A lone tryptophan lies on a strand of the target, a DUF5067 domain-containing protein from Carnobacterium, in a site rich in tyrosines and aspartates. The binder is a helical miniprotein of 85 residues. All structures and binding effects here are computed, and only experiments could confirm them.

Target sequence: MKKESNTIENAFNYDKFYKLNKTVTGETFELQLTGYKVVRDNEALPAVLIYYTFKNNSEEEMSANDTYLDISQASAMPDGDTYISQAYFEYASLTDTDNELIQNADKYVGQSETIDCIDGWKLRNNVNPVNLIFFDENDEVIDTVMIDVEKGLPAGTDHL

Starting binder: DFEFLASKVNQLVVKVARQLKNAKTREELEIIVRRGREKLEKIERKAEFEEPDEFLAKYERLVRELRRLLEIGENHDPEETARRV

Structure prediction before any mutation:
């Protein structure tokens, strides 16, 4: 068993895939959440990748990136922003498969067609859960999905 | 509120930057820029109904960054756009 360290490097189970089986249904789309994984972003900081299948239920071409999804994670400090920031990944930061999936979120598909996608957000800490918040076109919440991003950081610490 | 709108613009900034970096043709750039501006315009219309709050400065900074990215994609070829982004 490897000795544990108090560094940020040991705060997350990086690259471990956790399965989800959740469906979010809006008027014009359906998202099948299939899993998540914590990775390092382009600054080597922790980010969560959310894996999902997007289905276009509208009569027009649509991309996954046309849907409204946001993410919150409570800060270790009481005054943090509600929403965590979307992560940016350079090509070398992700596997070849994940690079294809993140580009898929930008691709348009026709009515009733599906495409497998990922997207990623910068994590504040490994203590507080991440809430995926899904919105309709009127900016009303239609669903919330909570995921646990693993533990191991000292309590009360944000790294961002 | 401006916290929510800033979050939406932040997502656009990241996604538009990725799209611009990956575009291979002038036609792809033109589509990226057009769609990005349409999405920003929708957000700005919603912002007209909002009272200023503590997140207004963050929102305004993110809108400026998004406009900068869109201007790069509008005015340069794919290779130069990827370099500037």
């Amino acid at each position: 068993m490897k000795k544990e360290s108090n560094t940020i490097e040991n705060a997350f189970n990086y690259d471990k895939f956790y399965k989800l089986n959740k469906t979010v249904t809006g008027e014009t789309f359906e998202l099948q959440l299939t899993g998540y994984k914590v990775v390092r972003d382009n600054e080597a900081l922790p980010a969560v990748l959310i894996y999902y299948t997007f289905k276009n239920n509208s009569e027009e071409e649509m991309s996954a990136n046309d849907t409204y999804l946001d993410i919150s994670q409570a800060s270790a400090m009481p005054d943090g922003d509600t929403y965590i920031s979307q992560a940016y990944f350079e090509y070398a930061s992700l596997t070849d498969t994940d690079n294809e999936l993140i580009q898929n979120a930008d691709k348009y598909v026709g009515q009733s067609e599906t495409i497998d996608c990922i997207d990623g957000w910068k994590l504040r800490n490994n203590v507080n859960p991440v809430n995926l918040i899904f919105f309709d076109e009127n900016d009303e919440v239609i669903d919330t999905v909570m995921i646990d991003v693993e533990k191991g950081l000292p309590a009360g610490t944000d790294h961002l | 509120d401006f916290e929510f709108l800033a979050s939406k613009v932040n997502q656009l900034v990241v996604k538009v930057a990725r799209q611009l970096k990956n575009a291979k043709t002038r036609e792809e750039l033109e589509i990226i820029v057009r769609r990005g501006r349409e999405k920003l315009e929708k957000i700005e219309r919603k912002a007209e109904f909002e009272e200023p709050d503590e997140f207004l400065a963050k929102y305004e900074r993110l809108v400026r960054e998004l406009r900068r990215l869109l201007e790069i994609g509008e005015n340069h070829d794919p290779e130069e756009t990827a370099r500037r982004v």

The binder meets the target mainly through its first helix, with charged side chains contributed by the second and third. Each trial alters the running best and is compared with it.

Trial 1, Ala17Tyr/Phe55Tyr, gives a better predicted binder and becomes the running best. On the first helix, Ala17 only grazes target Tyr88, whereas the tyrosine rests against it. On the third, Tyr55 turns a glancing contact with target Asp81 into packing and a hydrogen bond. Either substitution could be responsible.

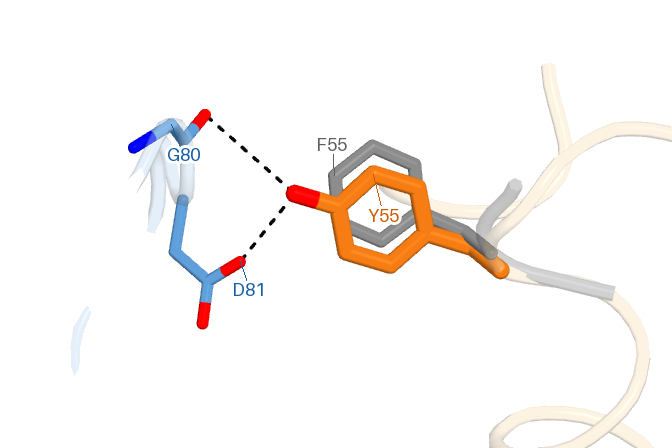
Phe55Tyr beside target Gly80 and Asp81, with the old side chain gray, the new one orange and target residues blue. The close-ups each come from a single predicted structure, whose polar contacts are dashed; the text goes by what most predictions agree on, which may be fewer bonds.

In trial 2, Val14Ile/Tyr55Ile is expected to bind much more weakly and is dropped. Ile14 lies against target Gln86 and Tyr88 as valine does, but Ile55 loses hold of target Asp81. The binder shifts, and its Glu3 parts from target Thr82, so the damage may extend beyond the substituted positions.

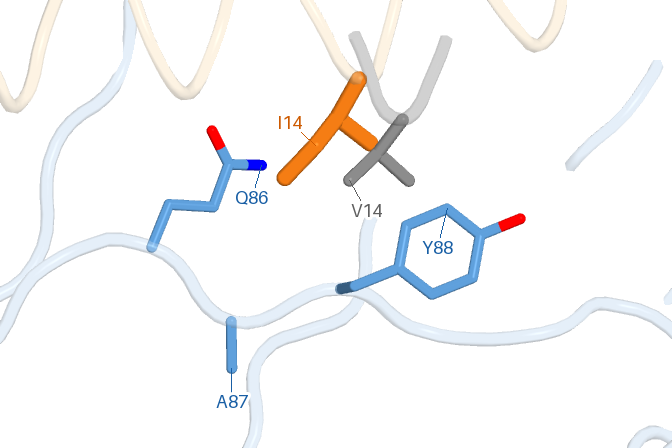
Val14Ile with target Gln86, Ala87 and Tyr88.

Trial 3 tests Glu3Asp/Val14Tyr/Lys15Asn, a poorer predicted binder that is not kept. The shorter Asp3 still hydrogen bonds to the side chain of target Thr82 but no longer to its backbone. Tyr14 adds a bond to the backbone of target Ala87, and Asn15 preserves the bond to target Asn65. Binder residues 4, 7 and 8 all lose contacts with target Tyr68, which may outweigh the gain.

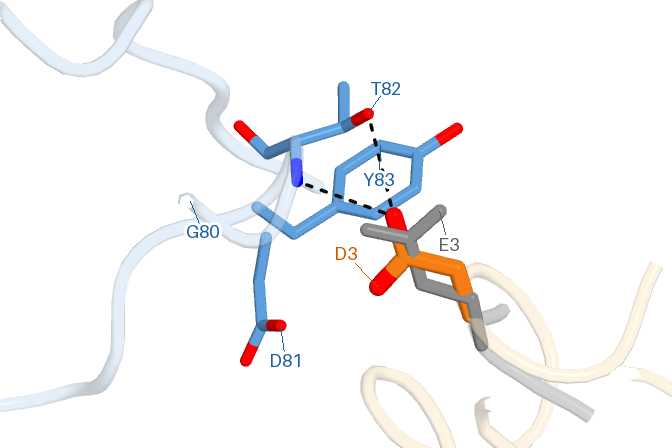
Glu3Asp near target Asp81, Thr82 and Tyr83.

Glu3Leu/Ser7Thr/Lys15Asp, trial 4, is computed to be highly unfavorable and is discarded. No reliable binding arrangement emerges, so only the old contacts offer clues. Leucine cannot reproduce Glu3's hydrogen bonds to target Thr82, threonine may crowd the place where Ser7 bonds to target Tyr68 and Asp70, and Asp15 brings negative charge to an acidic surface.

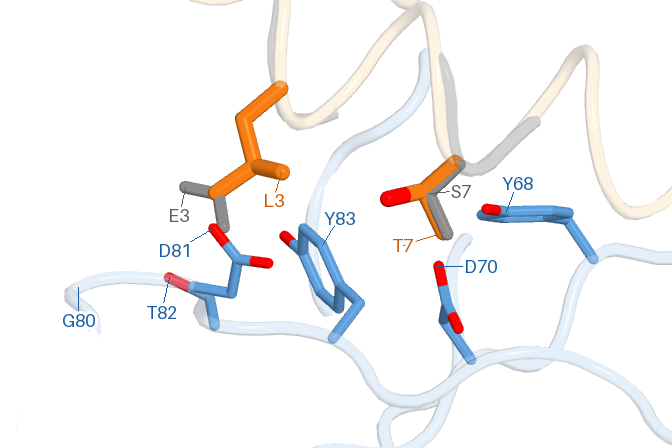
Glu3Leu/Ser7Thr laid onto the earlier design's pose, near target Tyr68, Asp70, Thr82 and Tyr83.

With Lys8Val/Arg35Val in trial 5, the design is expected to be a much weaker binder, and the running best stands. Val8 still touches target Tyr68 but cannot form lysine's salt bridge to target Asp139. On the second helix, Val35 falls short of target Tyr108, where arginine rests. Losing reach and positive charge plausibly costs a good deal against so many aspartates.

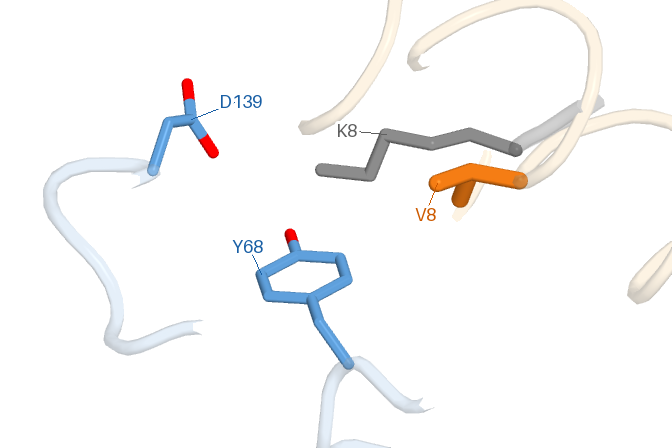
Lys8Val with target Tyr68 and Asp139.

Trial 6 introduces Lys15Gln/Leu69Lys, which is computed to be favorable and is carried forward. Gln15 stays against target Asn65 but gives up the hydrogen bond, and binder position 69, on the third helix, has no lasting target contact before or after. Elsewhere, binder Asn10 gains a bond to target Ser85 and binder Gln11 meets target Trp121, while Lys8 loses its backbone bond to target Tyr68. These exchanges do not clearly explain the improvement.

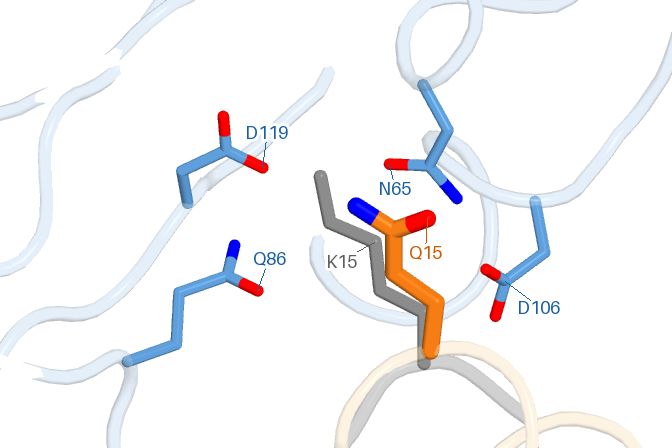
Lys15Gln among target Asn65, Gln86, Asp106 and Asp119.

Val14Tyr/Arg35Glu makes a far poorer predicted binder in trial 7 and is set aside. Tyr14 again bonds to the backbone of target Ala87, while Glu35 loses target Tyr108. Binder Ser7 releases target Asp70, and binder Gln11 trades the backbone of target Leu69 for that of Ser72. The bulky ring may displace the helix, though the charge reversal could matter as much.

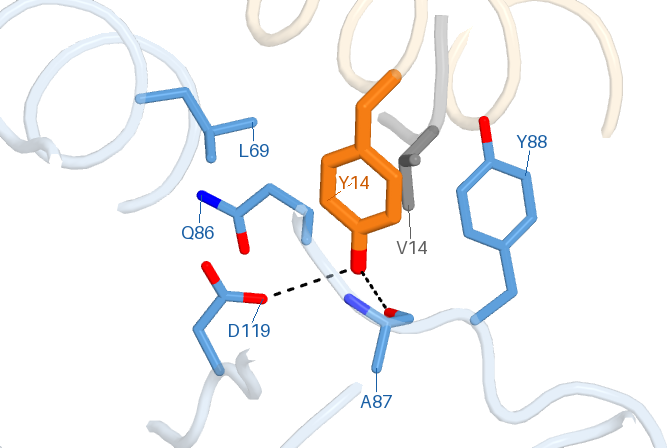
Val14Tyr with target Gln86, Ala87 and Tyr88.

Trial 8, Asn10Gln/Tyr59Phe/Thr81Val, is expected to be a stronger binder and takes over as the running best. Where Asn10 hydrogen bonds to target Ser85, the longer Gln10 lies along Ser85 and Gln86 and bonds to the latter's backbone. Binder Arg18 also gains a bond to the backbone of target Ile102. Binder positions 59 and 81, on the third and fourth helices, make no sustained target contact, so Gln10 is the visible candidate, although it is not tested alone.

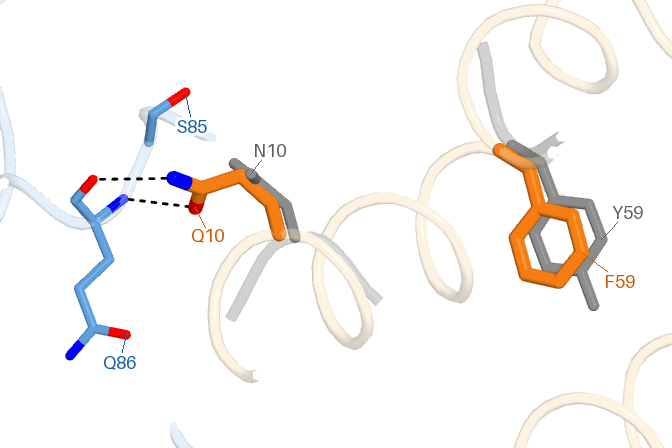
Asn10Gln/Tyr59Phe, shown with target Ser85 and Gln86.

In trial 9, Gln10Asp/Arg18Tyr/Asn22Leu is computed to be very unfavorable and goes no further. Asp10 touches target Ser85 but loses Gln86. Tyr18 finds the backbone of target Phe89, yet forfeits arginine's salt bridge to target Asp106 and its bond to the Ile102 backbone. Leu22 meets target Gln103 much as asparagine does. The likelier costs are at 10 and 18, both of which make the binder more negative.

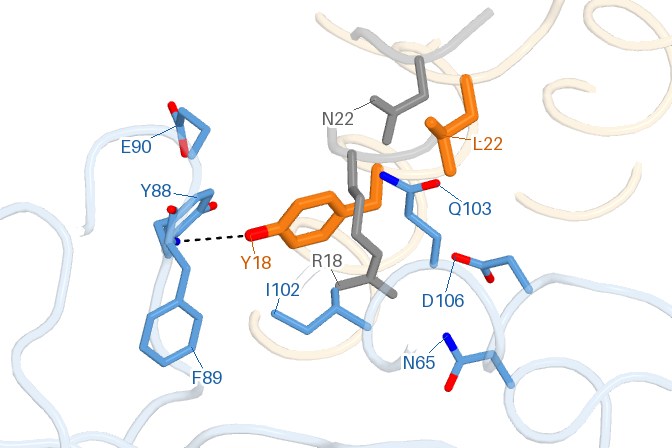
Arg18Tyr/Asn22Leu near target Phe89, Ile102, Gln103 and Asp106.

Trial 10 brings Phe4Trp/Gln10Lys, a much poorer predicted binder, which is rejected. The modelled complex is too uncertain to show new contacts. Phe4 normally nestles among target Tyr68, Tyr83, Phe135 and Asp139, where tryptophan may be too large, and Lys10 replaces the amide that bonds to target Gln86.

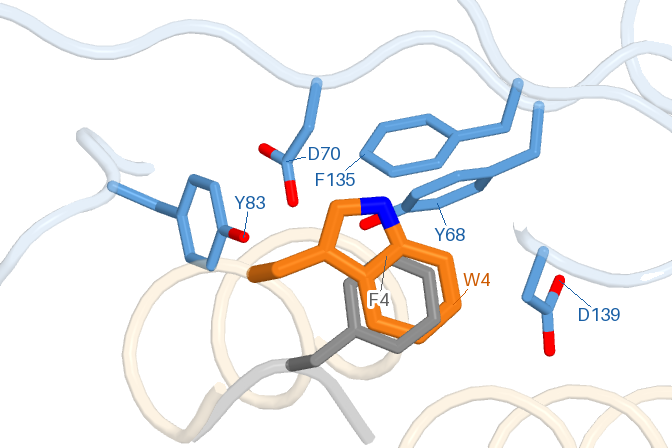
Phe4Trp laid onto the earlier design's pose, among target Tyr68, Tyr83, Phe135 and Asp139.

Lys8Arg/Tyr55Arg, in trial 11, leaves predicted binding about the same, so the running best stays. Arg8 preserves the salt bridge to target Asp139 while exchanging contacts with target Tyr68 for Asp70 and the Leu69 backbone. Arg55 does not settle on target Asp81 despite its opposite charge. Unless the effects cancel, either basic residue serves at 8 and the Asp81 contact is dispensable.

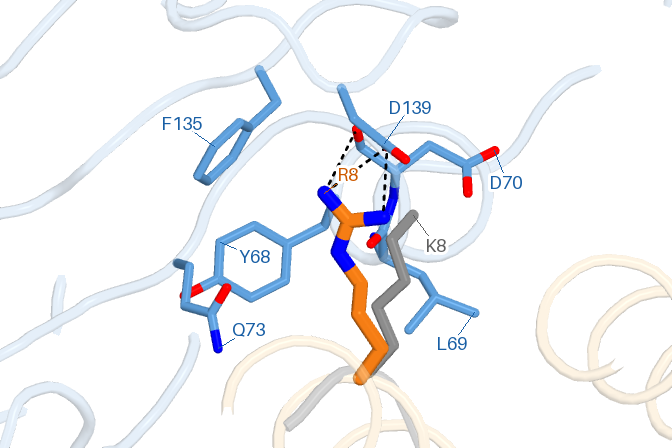
Lys8Arg near target Tyr68, Leu69, Asp70 and Asp139.

For trial 12, Tyr17Lys/Tyr55Phe is computed to be roughly neutral and is not adopted. Lys17 lies against target Tyr88 in place of the ring, joined by binder Lys21. Phe55 keeps the packing on target Asp81 without the hydrogen bond. This suggests that the hydroxyl at 55 adds little and that a long aliphatic chain can stand in at 17.

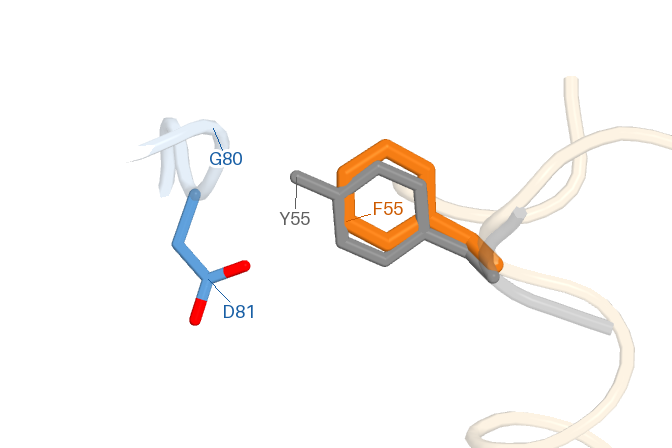
Tyr55Phe beside target Gly80 and Asp81.

Trial 13, Gln10Glu/Gln15Lys, is expected to be a far weaker binder and is dropped. Lys15 hydrogen bonds to target Asn65 and forms a salt bridge with target Asp119. Glu10 bonds to target Ser85 but loses Gln86, probably because a carboxylate cannot donate a hydrogen bond as the amide can. Binder Arg18 also loses its bond to target Ile102. An added salt bridge evidently does not guarantee a better prediction.

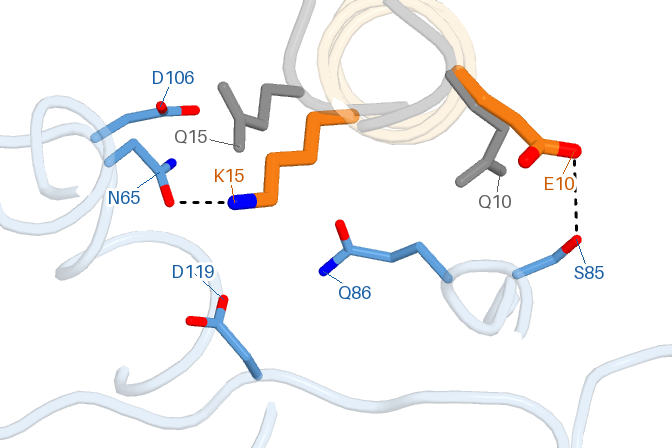
Gln10Glu/Gln15Lys with target Asn65, Ser85, Gln86 and Asp119.

In trial 14, Phe4Val/Gln11Gly/Arg35His yields a far poorer predicted binder and is discarded. It has no dependable placement on the target. Valine would probably underfill Phe4's aromatic niche, and histidine may not reach target Tyr108. Glycine removes Gln11's bonds to target Asp70 and the Leu69 backbone, and it also tends to destabilize helices.

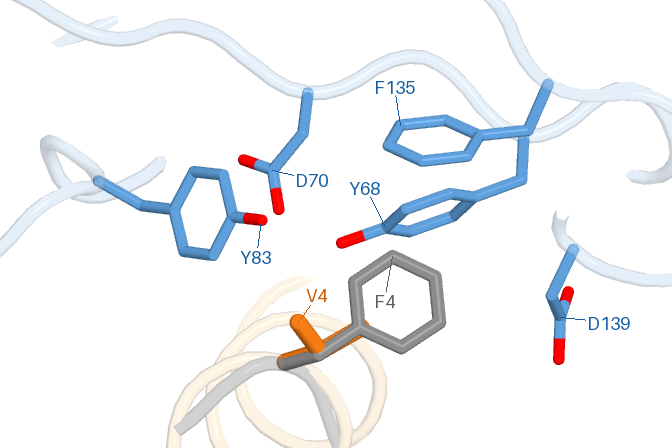
Phe4Val laid onto the earlier design's pose, among target Tyr68, Tyr83, Phe135 and Asp139.

Lys8Glu/Gln15Arg, trial 15, is computed to be strongly unfavorable and is not retained. How this variant would sit is unresolved. Glu8 would put a negative charge where lysine pairs with target Asp139, making repulsion a reasonable suspect, while Arg15 adds bulk beside target Asn65.

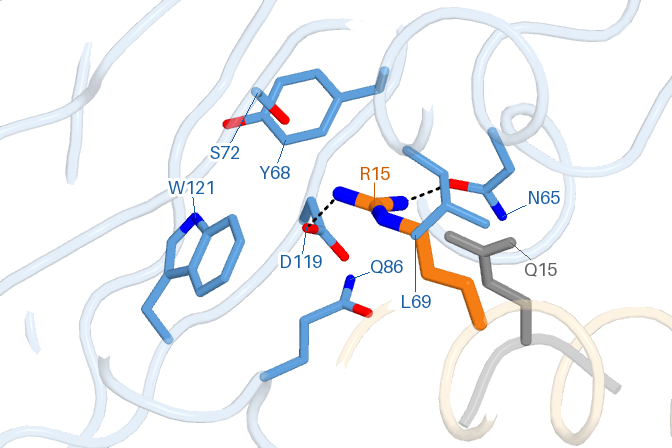
Gln15Arg with target Asn65, Gln86, Asp119 and Trp121.

Trial 16 tests Gln11Asn/Gln15Arg, which is expected to be a much weaker binder and leaves the running best in place. Arg15 hydrogen bonds to target Asn65. The shorter Asn11 touches target Gln86 and Trp121 but loses the bonds to Leu69 and Asp70. Binder Ser7 and Gln10 also lose their bonds to target Asp70 and Gln86, suggesting that glutamine's reach at 11 supports its neighbors, though Arg15 may share the blame.

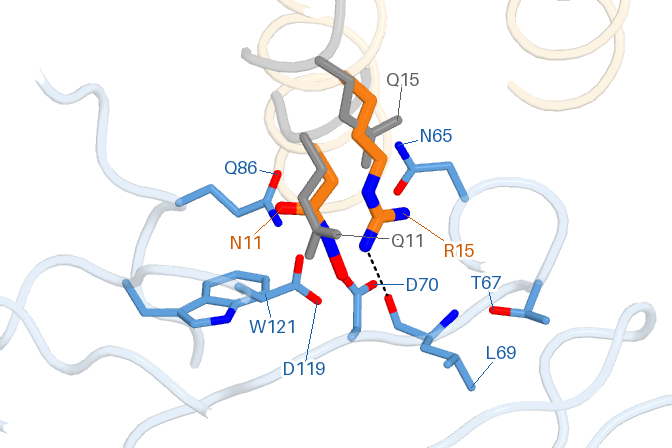
Gln11Asn/Gln15Arg near target Asn65, Leu69, Asp70, Gln86 and Trp121.

In trial 17, Glu3Phe/Gln15Met/Lys46Ala is a much poorer predicted binder and is set aside. No trustworthy complex is obtained. The substitutions remove Glu3's capacity to bond with target Thr82, the amide beside target Asn65, and the salt bridge from the second helix to target Asp139. Their separate costs are unknown.

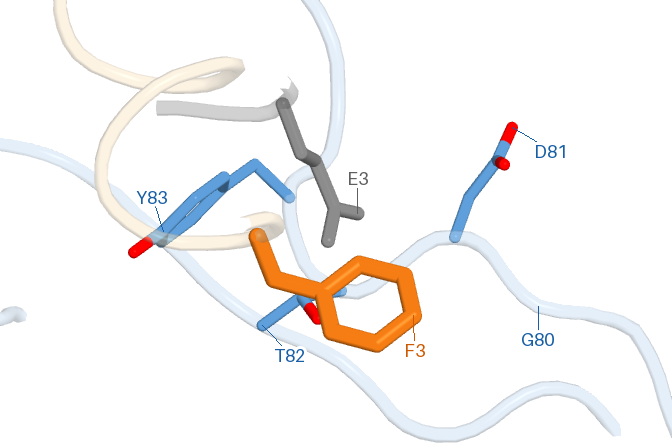
Glu3Phe laid onto the earlier design's pose, near target Asp81, Thr82 and Tyr83.

The best design overall comes from trial 8 and carries Asn10Gln/Lys15Gln/Ala17Tyr/Phe55Tyr/Tyr59Phe/Leu69Lys/Thr81Val. It is expected to be a far stronger binder than the starting design, and its interface is modelled with confidence.

Final binder: DFEFLASKVQQLVVQVYRQLKNAKTREELEIIVRRGREKLEKIERKAEFEEPDEYLAKFERLVRELRRKLEIGENHDPEEVARRV

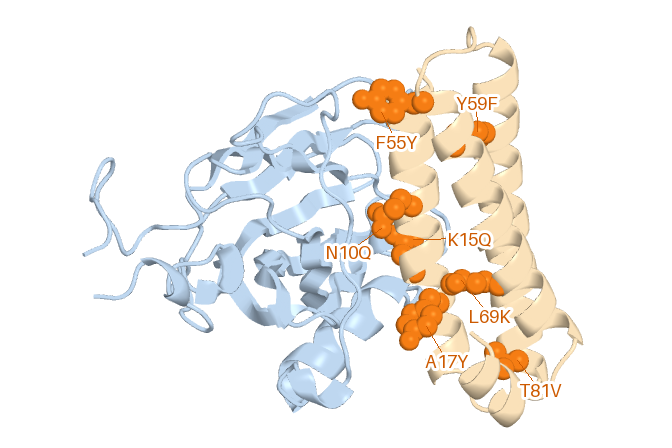
The final complex, with the target pale blue, the binder pale orange and side chains that differ from the start as orange spheres.

Because every trial combines substitutions, preferences at single positions remain inferences. The predictions favor a first helix that places Phe4 among the target's aromatic rings, a small Ser7 by target Asp70, and a compact Val14 against target Gln86 and Tyr88. They favor glutamines at 10 and 11, long enough to bond to the target backbone, and Gln15 beside target Asn65. Glu3 appears worth keeping for its bonds to target Thr82, despite the nearby like charge of target Asp81.

Around these, the predictions favor lysine or arginine at 8 and Lys46 facing target Asp139, Arg18 facing target Asp106, and Arg35 against target Tyr108. Binder Gln19 and Lys39, which meet target Asp106 and Asp66, are never varied. Positions 17 and 55 seem more forgiving, with tyrosine or lysine accepted at 17, and tyrosine, phenylalanine or arginine at 55. The changes to avoid are those seen in poorer predicted binders: resizing Phe4, enlarging Val14, shortening Gln11, making position 3 hydrophobic, putting a charge at 10, or placing acidic residues at 8, 15 or 35.